One lysine stood out on the target, a carboxypeptidase-like regulatory domain-containing protein from Ekhidna sp. It sat on a strand where the starting nanobody met it with both a negative charge from CDR2 and an aromatic ring from CDR3.

Target: MRILTVLAVLFIGSALNQTADAQLLPTKLRVTVIDGLGNFVEGATVSIYENEADYRASENAVSTMTTDKKGRVTFKDVKPVSYYIEATFDGKNNNGEGVMTSELSEGKINKVNTVIE

Starting nanobody: QVQLVESGGGLVQAGGSLKVSCAASGRTILLYYMAWFRQAPGKEREFVSGIDIEGDTEYADSVKGRFTISRDNTKNTVSLQMDSLKPEDTAVYYCAAARYFSDGISGAEQYDYWGQGTQVTVSS

Predicted structure:
């Protein structure tokens, strides 16, 4: 591995610090999972994807988390782009509605809901 | 596929109070950021108030302290209590729902579903 490449990797850590200084808050995505009756769903698996092909294949998730007692997960360091959301629980999924976000607002907690049926 | 129907509009004297309500059907309001907009004659539709699924509320500066948004998940309704009404509050009030949102959704173009509106008229 070339010395310049290693130095670039080390400066990635410094660039992250500089990015954090220029950005007061990270961009976050909170997903709430609800069943067809409107109850929060604890223990649902939630994966997010940057493109439709990966979402349809259930491959290359950006991140995967499990919902808490309030049916929520928070992805704490995401890009300010649109995501596809896959949620599954007990053989049910969210493929009917609530599967895609708008472009996320940078530096904010972006809140979306999805329905498992 | 959510359907929204407003009610509760009418005539009221300046300084009075009025409550408008939005009944939702077809889908639970918990799927949406729910908001009230209003449109006065000759003006663009403007954001009044919004409420998310966690109950966090937002208000336009012109109505803060006078208007209160609330929801009733059992009745699948969102309401706007309007106190200390002024003639400039005269408008058609619209209930709106956004499927996907980030904080501070005040632009009407960001809302996917709309009711037909209810007229509120404040006389001096």

Numbering runs sequentially along each chain, not by an antibody scheme. Every structure and binding outcome here was computed rather than measured. Each mutant was built on the incumbent, the best design so far, and only improvements were carried forward.

## Asp56 to Ser, Arg99 to His

Asp56 in CDR2 formed the salt bridge with that lysine, target Lys111, while Arg99 in CDR3 grazed target Glu97. With both changed, predicted binding stayed about the same. Ser56 had no steady partner, and His99 brushed target residues 111 to 113. The bridge seemed dispensable.

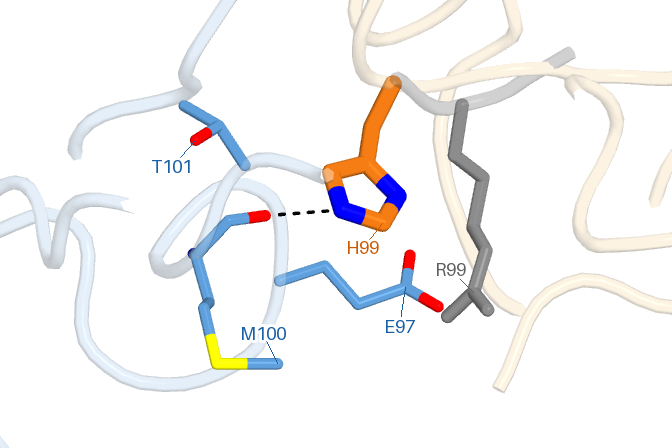
Arg99 to His near target Glu97, Met100 and Thr101, with the old side chain gray, the new one orange and target residues blue. Dashes in these pictures mark polar contacts in a single prediction; the text follows the consensus of the predictions, so the two can differ.

## Tyr32 to Phe

Tyr32 in CDR1 lightly touched target Glu97 and Asn113. The mutant was modelled to bind about as strongly as the incumbent. Phe32 still skimmed Asn113, and binder Arg99 gained a hydrogen bond to the backbone of target Gly98. The hydroxyl apparently mattered little.

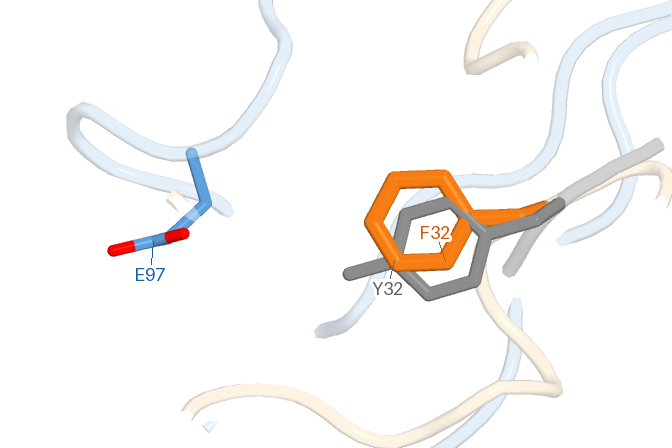
Tyr32 to Phe beside target Glu97.

## Leu30 to Arg, Phe101 to Val

The backbone of Leu30 in CDR1 hydrogen-bonded to target Asn113, and Phe101 in CDR3 lay against target Lys111. This mutant roughly kept the incumbent's predicted affinity. Arg30 hydrogen-bonded to target Gly38 and Asn39, Val101 paired backbones with Lys111, and binder Arg99 bonded to Asn113. Gains and losses may have cancelled.

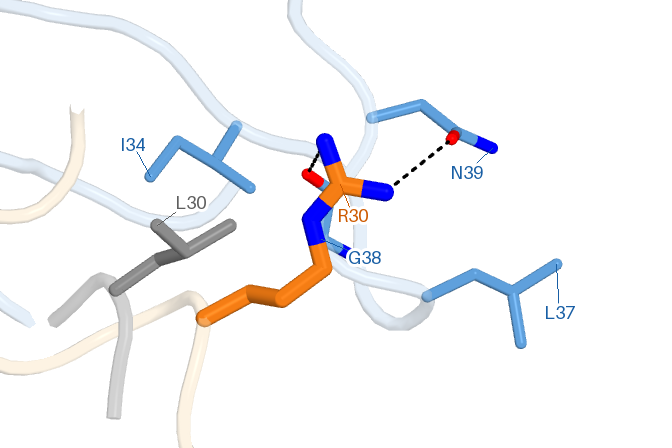
Leu30 to Arg near target Ile34, Leu37, Gly38 and Asn39.

## Leu31 to Ile

Leu31 in CDR1 rested on target Val115. Computed binding hardly moved. Ile31 kept that contact, reached target Ile34 and bonded through its backbone to target Asn113, suggesting that either hydrophobic shape could serve.

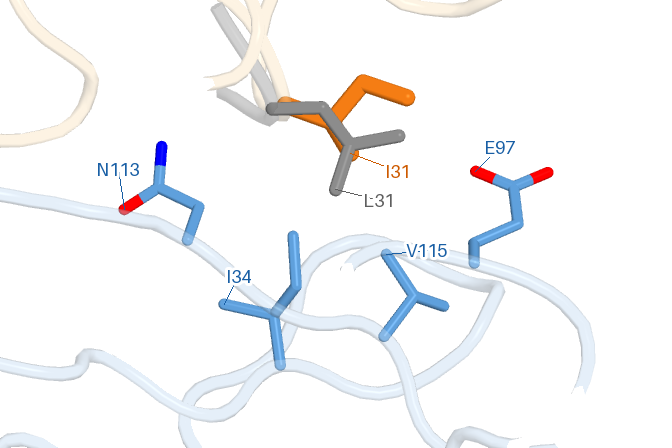
Leu31 to Ile among target Ile34, Glu97, Asn113 and Val115.

## Asp52 to Met, Phe101 to Tyr

Asp52 in CDR2 only just reached target Lys111, the partner of binder Phe101. The mutant was predicted to bind about as well as the incumbent. Met52 found no lasting contact, and Tyr101 stayed against Lys111, much like the old ring. A new salt bridge from binder Asp103 to target Lys108 brought no evident net benefit.

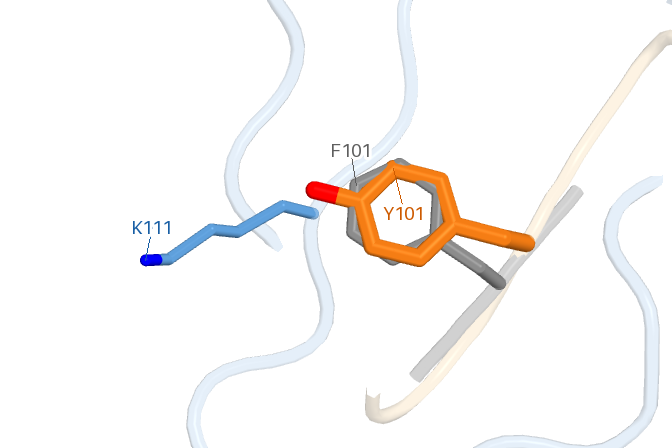
Phe101 to Tyr beside target Lys111.

## Tyr100 to Ser, Phe101 to Ile

Tyr100 in CDR3 covered target Gly98, Met100 and Thr101 and hydrogen-bonded to the Met100 backbone, while binder Phe101 leaned on target Lys111. The mutant gained a great deal of predicted affinity and became the incumbent.

The pose shifted, with Ser100 against target Val112 and Ile101 pairing backbones with Lys111. Binder Arg99 bonded to the backbone of target Asn113, binder Glu54 met target Phe40, and binder Asp103 bridged to target Lys108. Shedding the bulky rings may have let CDR3 settle along the strand, though neither change can be credited alone.

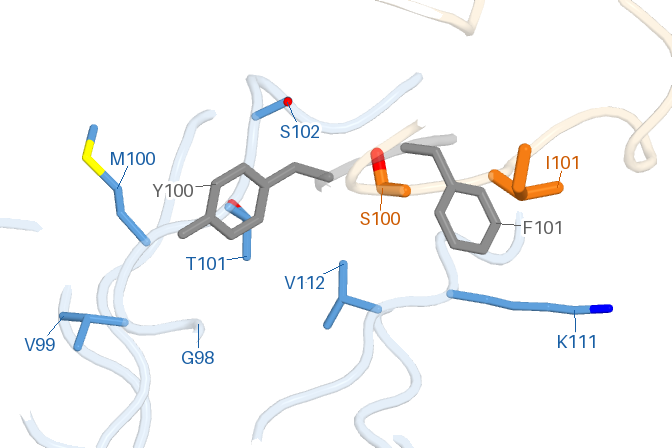
Tyr100 to Ser and Phe101 to Ile, with target Gly98 through Ser102, Lys111 and Val112.

## Ser100 to Asn

The binder's new Ser100 sat against target Val112. Predicted binding went up, making this mutant the incumbent. Asn100 hydrogen-bonded to the backbone of target Ser102 and Glu103, probably because its longer amide could reach that loop. Binder Leu31 and Arg99 added contacts with target Gly98 and Met100 respectively, while binder Glu54 lost its bridge to target Arg30.

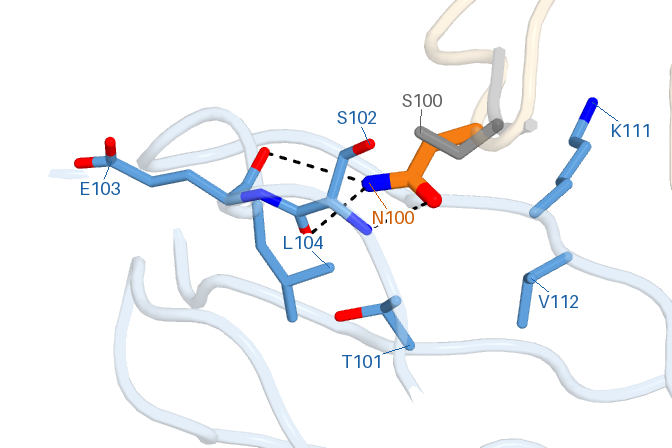
Ser100 to Asn, with target Thr101 through Leu104, Lys111 and Val112.

## Glu54 to Asn

Glu54 in CDR2 touched target Phe40 and formed a salt bridge with target Arg72. The mutant's modelled binding was about as strong as the incumbent's. Asn54 kept only the Phe40 contact, so the charge pair likely added little.

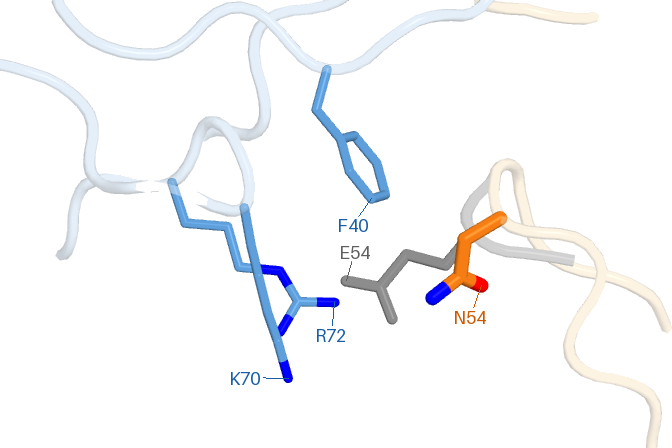
Glu54 to Asn near target Phe40, Lys70 and Arg72.

## Leu30 to Gly

By now binder Leu30 nestled among target Ile34, Gly36, Gly38 and Val115, its backbone bonded to target Asn113. The mutant suffered a large loss of predicted affinity. Gly30 merely grazed Ile34, and although binder Leu31 took over contacts with Ile34 and Asn113, it left target Gly98. Lost hydrophobic packing and a more flexible loop were plausible causes.

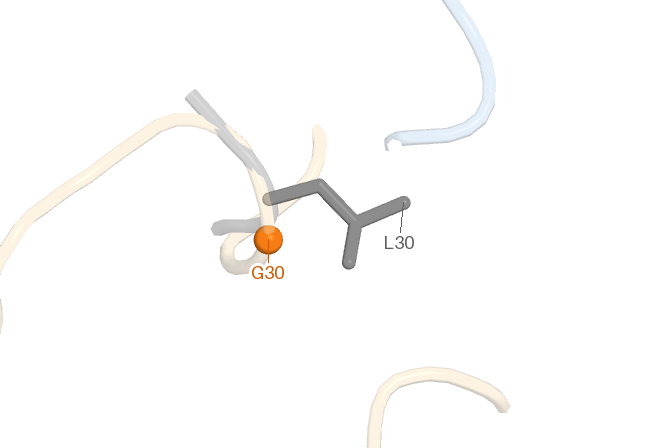
Leu30 to Gly, with the old binder laid onto the new pose and no target residue near enough to draw.

## Arg99 to Pro

Binder Arg99 hydrogen-bonded to the backbone of target Gly98, Met100 and Asn113. Computed binding went down. Pro99 only skimmed the target strand, and binder Asn100 lost its bonds to the target backbone. Proline cannot donate hydrogen bonds, which probably mattered here; histidine had been tolerated before this network formed.

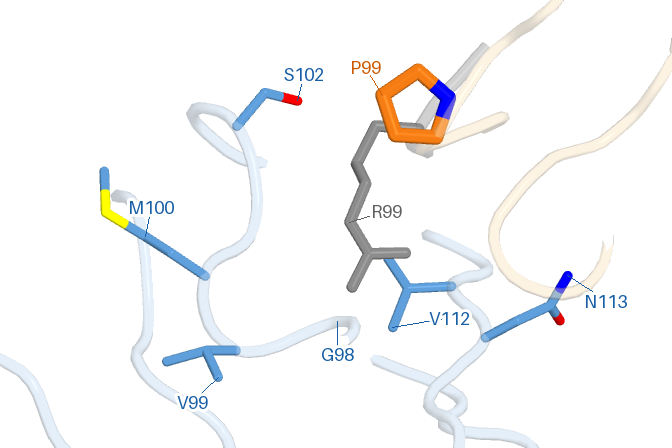
Arg99 to Pro, with target Gly98 through Met100, Ser102, Val112 and Asn113.

## Thr28 to Val

Thr28 in CDR1 made glancing contact with target Glu97 and Val115. The mutant was expected to bind about as tightly as the incumbent. Val28 had no steady partner, consistent with a peripheral position, though binder Arg27 gained a salt bridge to target Glu117.

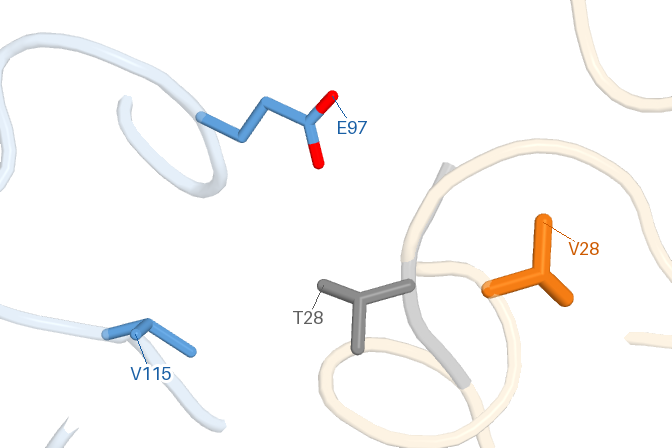
Thr28 to Val near target Glu97 and Val115.

## Leu31 to Lys

Binder Leu31 fitted against target Glu97, Gly98 and Val115. This mutant's predicted affinity fell sharply. Lys31 hydrogen-bonded to the Glu97 backbone but gave up the packing, and binder Leu30 lost its bond to target Asn113. Despite the nearby acid, this spot seemed to prefer a hydrophobic side chain.

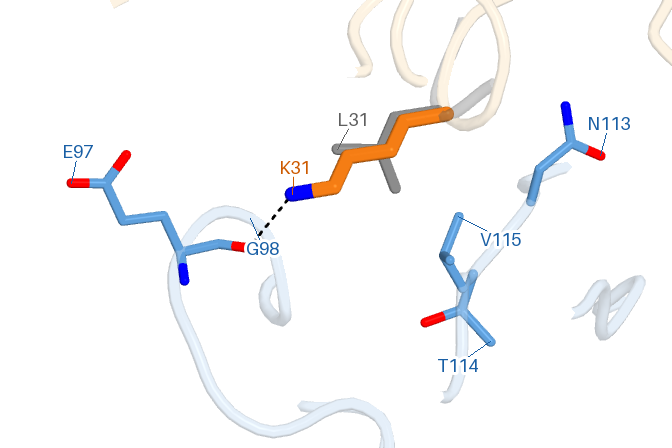
Leu31 to Lys among target Glu97, Gly98 and Asn113 through Val115.

## Leu30 to Gln

Binder Leu30 occupied the patch around target Ile34 and Val115. Predicted binding dropped. Gln30 preserved the backbone bond to target Asn113 but none of the packing, presumably because a polar amide suited that greasy surface poorly.

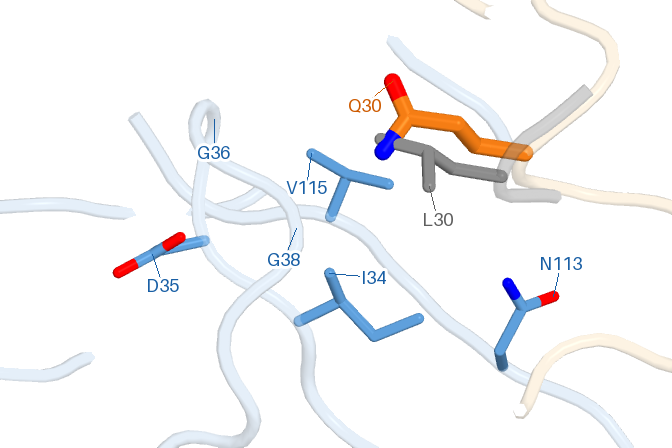
Leu30 to Gln, with target Ile34 through Gly36, Gly38, Asn113 and Val115.

## Leu30 to Phe

The same leucine spanned target Ile34, Val115 and the neighboring loop glycines. The mutant was modelled to bind more weakly than the incumbent. Phe30 kept the backbone bond but lay against target Leu37 and Gly38, leaving Ile34 and Val115. Shape appeared to matter alongside hydrophobicity.

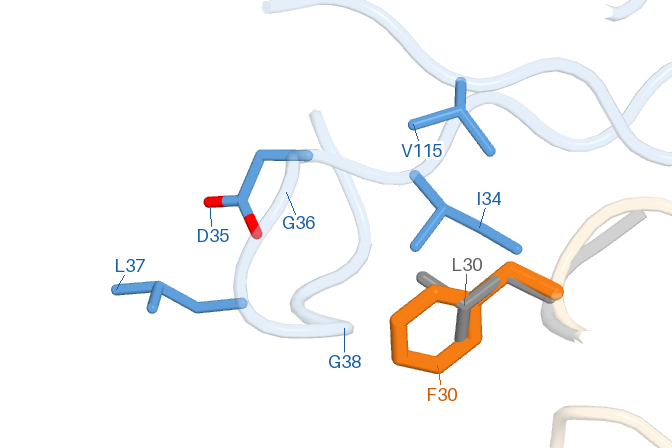
Leu30 to Phe, with target Ile34 through Gly38 and Val115.

## Ser102 to Thr

The binder's Ser102 in CDR3 sat against target Lys108 and Asn110. The mutant lost predicted affinity. Thr102 kept those neighbors, but binder Asn100 lost its bond to the backbone of target Glu103. The extra methyl may have nudged the loop.

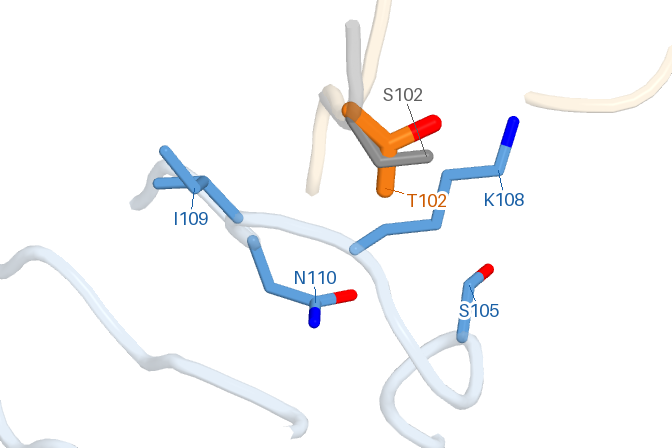
Ser102 to Thr near target Ser105 and Lys108 through Asn110.

## Asp112 to Tyr

Asp112 in CDR3 only brushed target Ser102. Computed binding fell steeply. Tyr112 found no steady contact, the pose shifted, and binder Leu30 ceded target Ile34 and Asn113 to binder Leu31. The local contacts did not explain so large an effect.

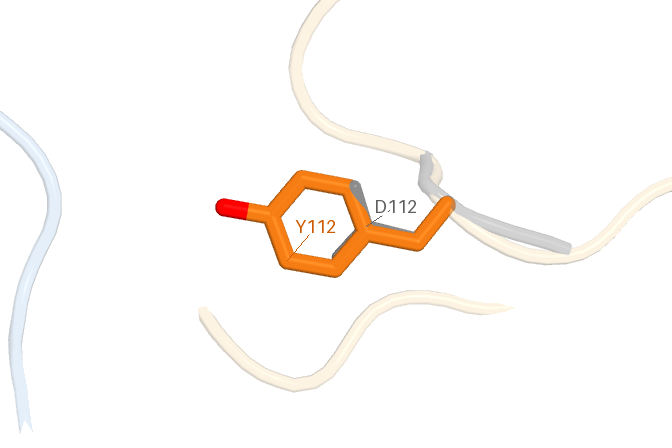
Asp112 to Tyr, with the old binder laid onto the new pose and no target residue near enough to draw.

## Ile101 to Leu

Binder Ile101 paired backbones with target Lys111. The mutant was predicted to bind about as strongly as the incumbent. Leu101 made the same hydrogen bond, which either side chain apparently allowed.

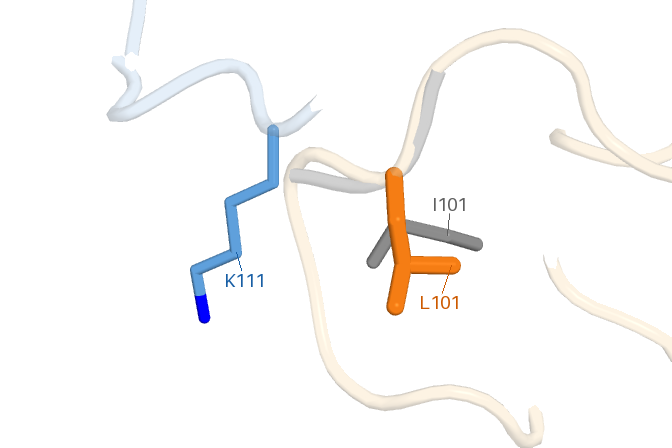
Ile101 to Leu beside target Lys111.

## Ile53 to Val

Ile53 in CDR2 rested against target Ile34 and Asn113. The mutant gained predicted affinity and became the incumbent. Val53 touched the same residues, so the contacts left the gain unexplained, although a smaller side chain may have fitted more easily.

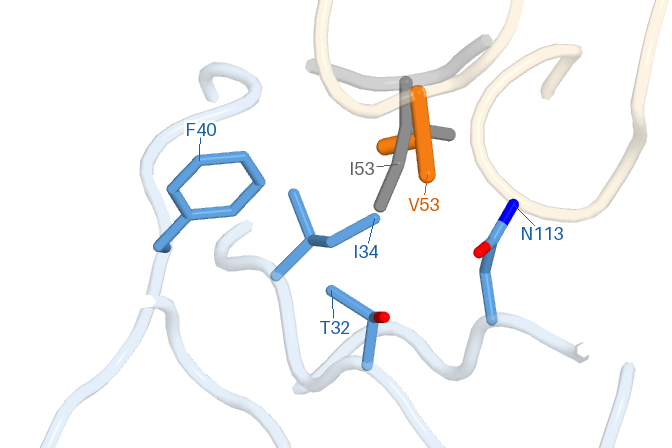
Ile53 to Val among target Thr32, Ile34, Phe40 and Asn113.

## What the predictions favored

The best design carried Ile53 to Val, Tyr100 to Asn and Phe101 to Ile, and was predicted to bind far better than the start.

Final nanobody: QVQLVESGGGLVQAGGSLKVSCAASGRTILLYYMAWFRQAPGKEREFVSGIDVEGDTEYADSVKGRFTISRDNTKNTVSLQMDSLKPEDTAVYYCAAARNISDGISGAEQYDYWGQGTQVTVSS

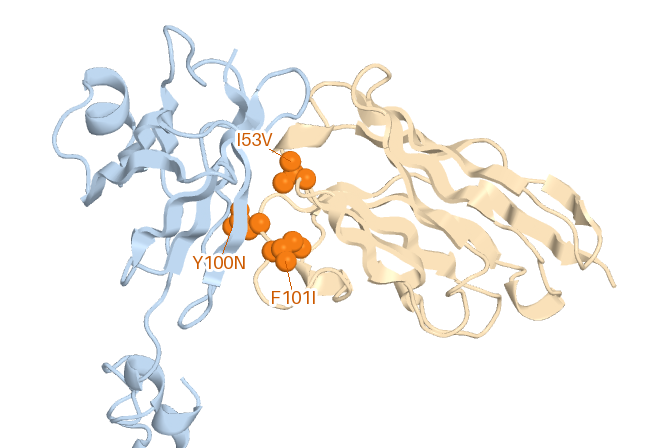
The final complex, with the target pale blue, the binder pale orange and side chains that differ from the start as orange spheres.

The predictions favored aliphatic side chains around target Ile34 and Val115: leucines at binder positions 30 and 31, and valine at 53. In CDR3 they favored hydrogen bonds to the target's backbone, from Arg99, Asn100 and the main chain of an isoleucine or leucine at 101, followed by a small serine at 102. The CDR2 salt bridges to target Lys111 and Arg72 looked optional.

Once that interface had formed, the binder changes to avoid were glycine, glutamine or phenylalanine at 30, lysine at 31, proline at 99 and threonine at 102. The predictions also favored keeping binder Asp112 over tyrosine, however little it touched the target.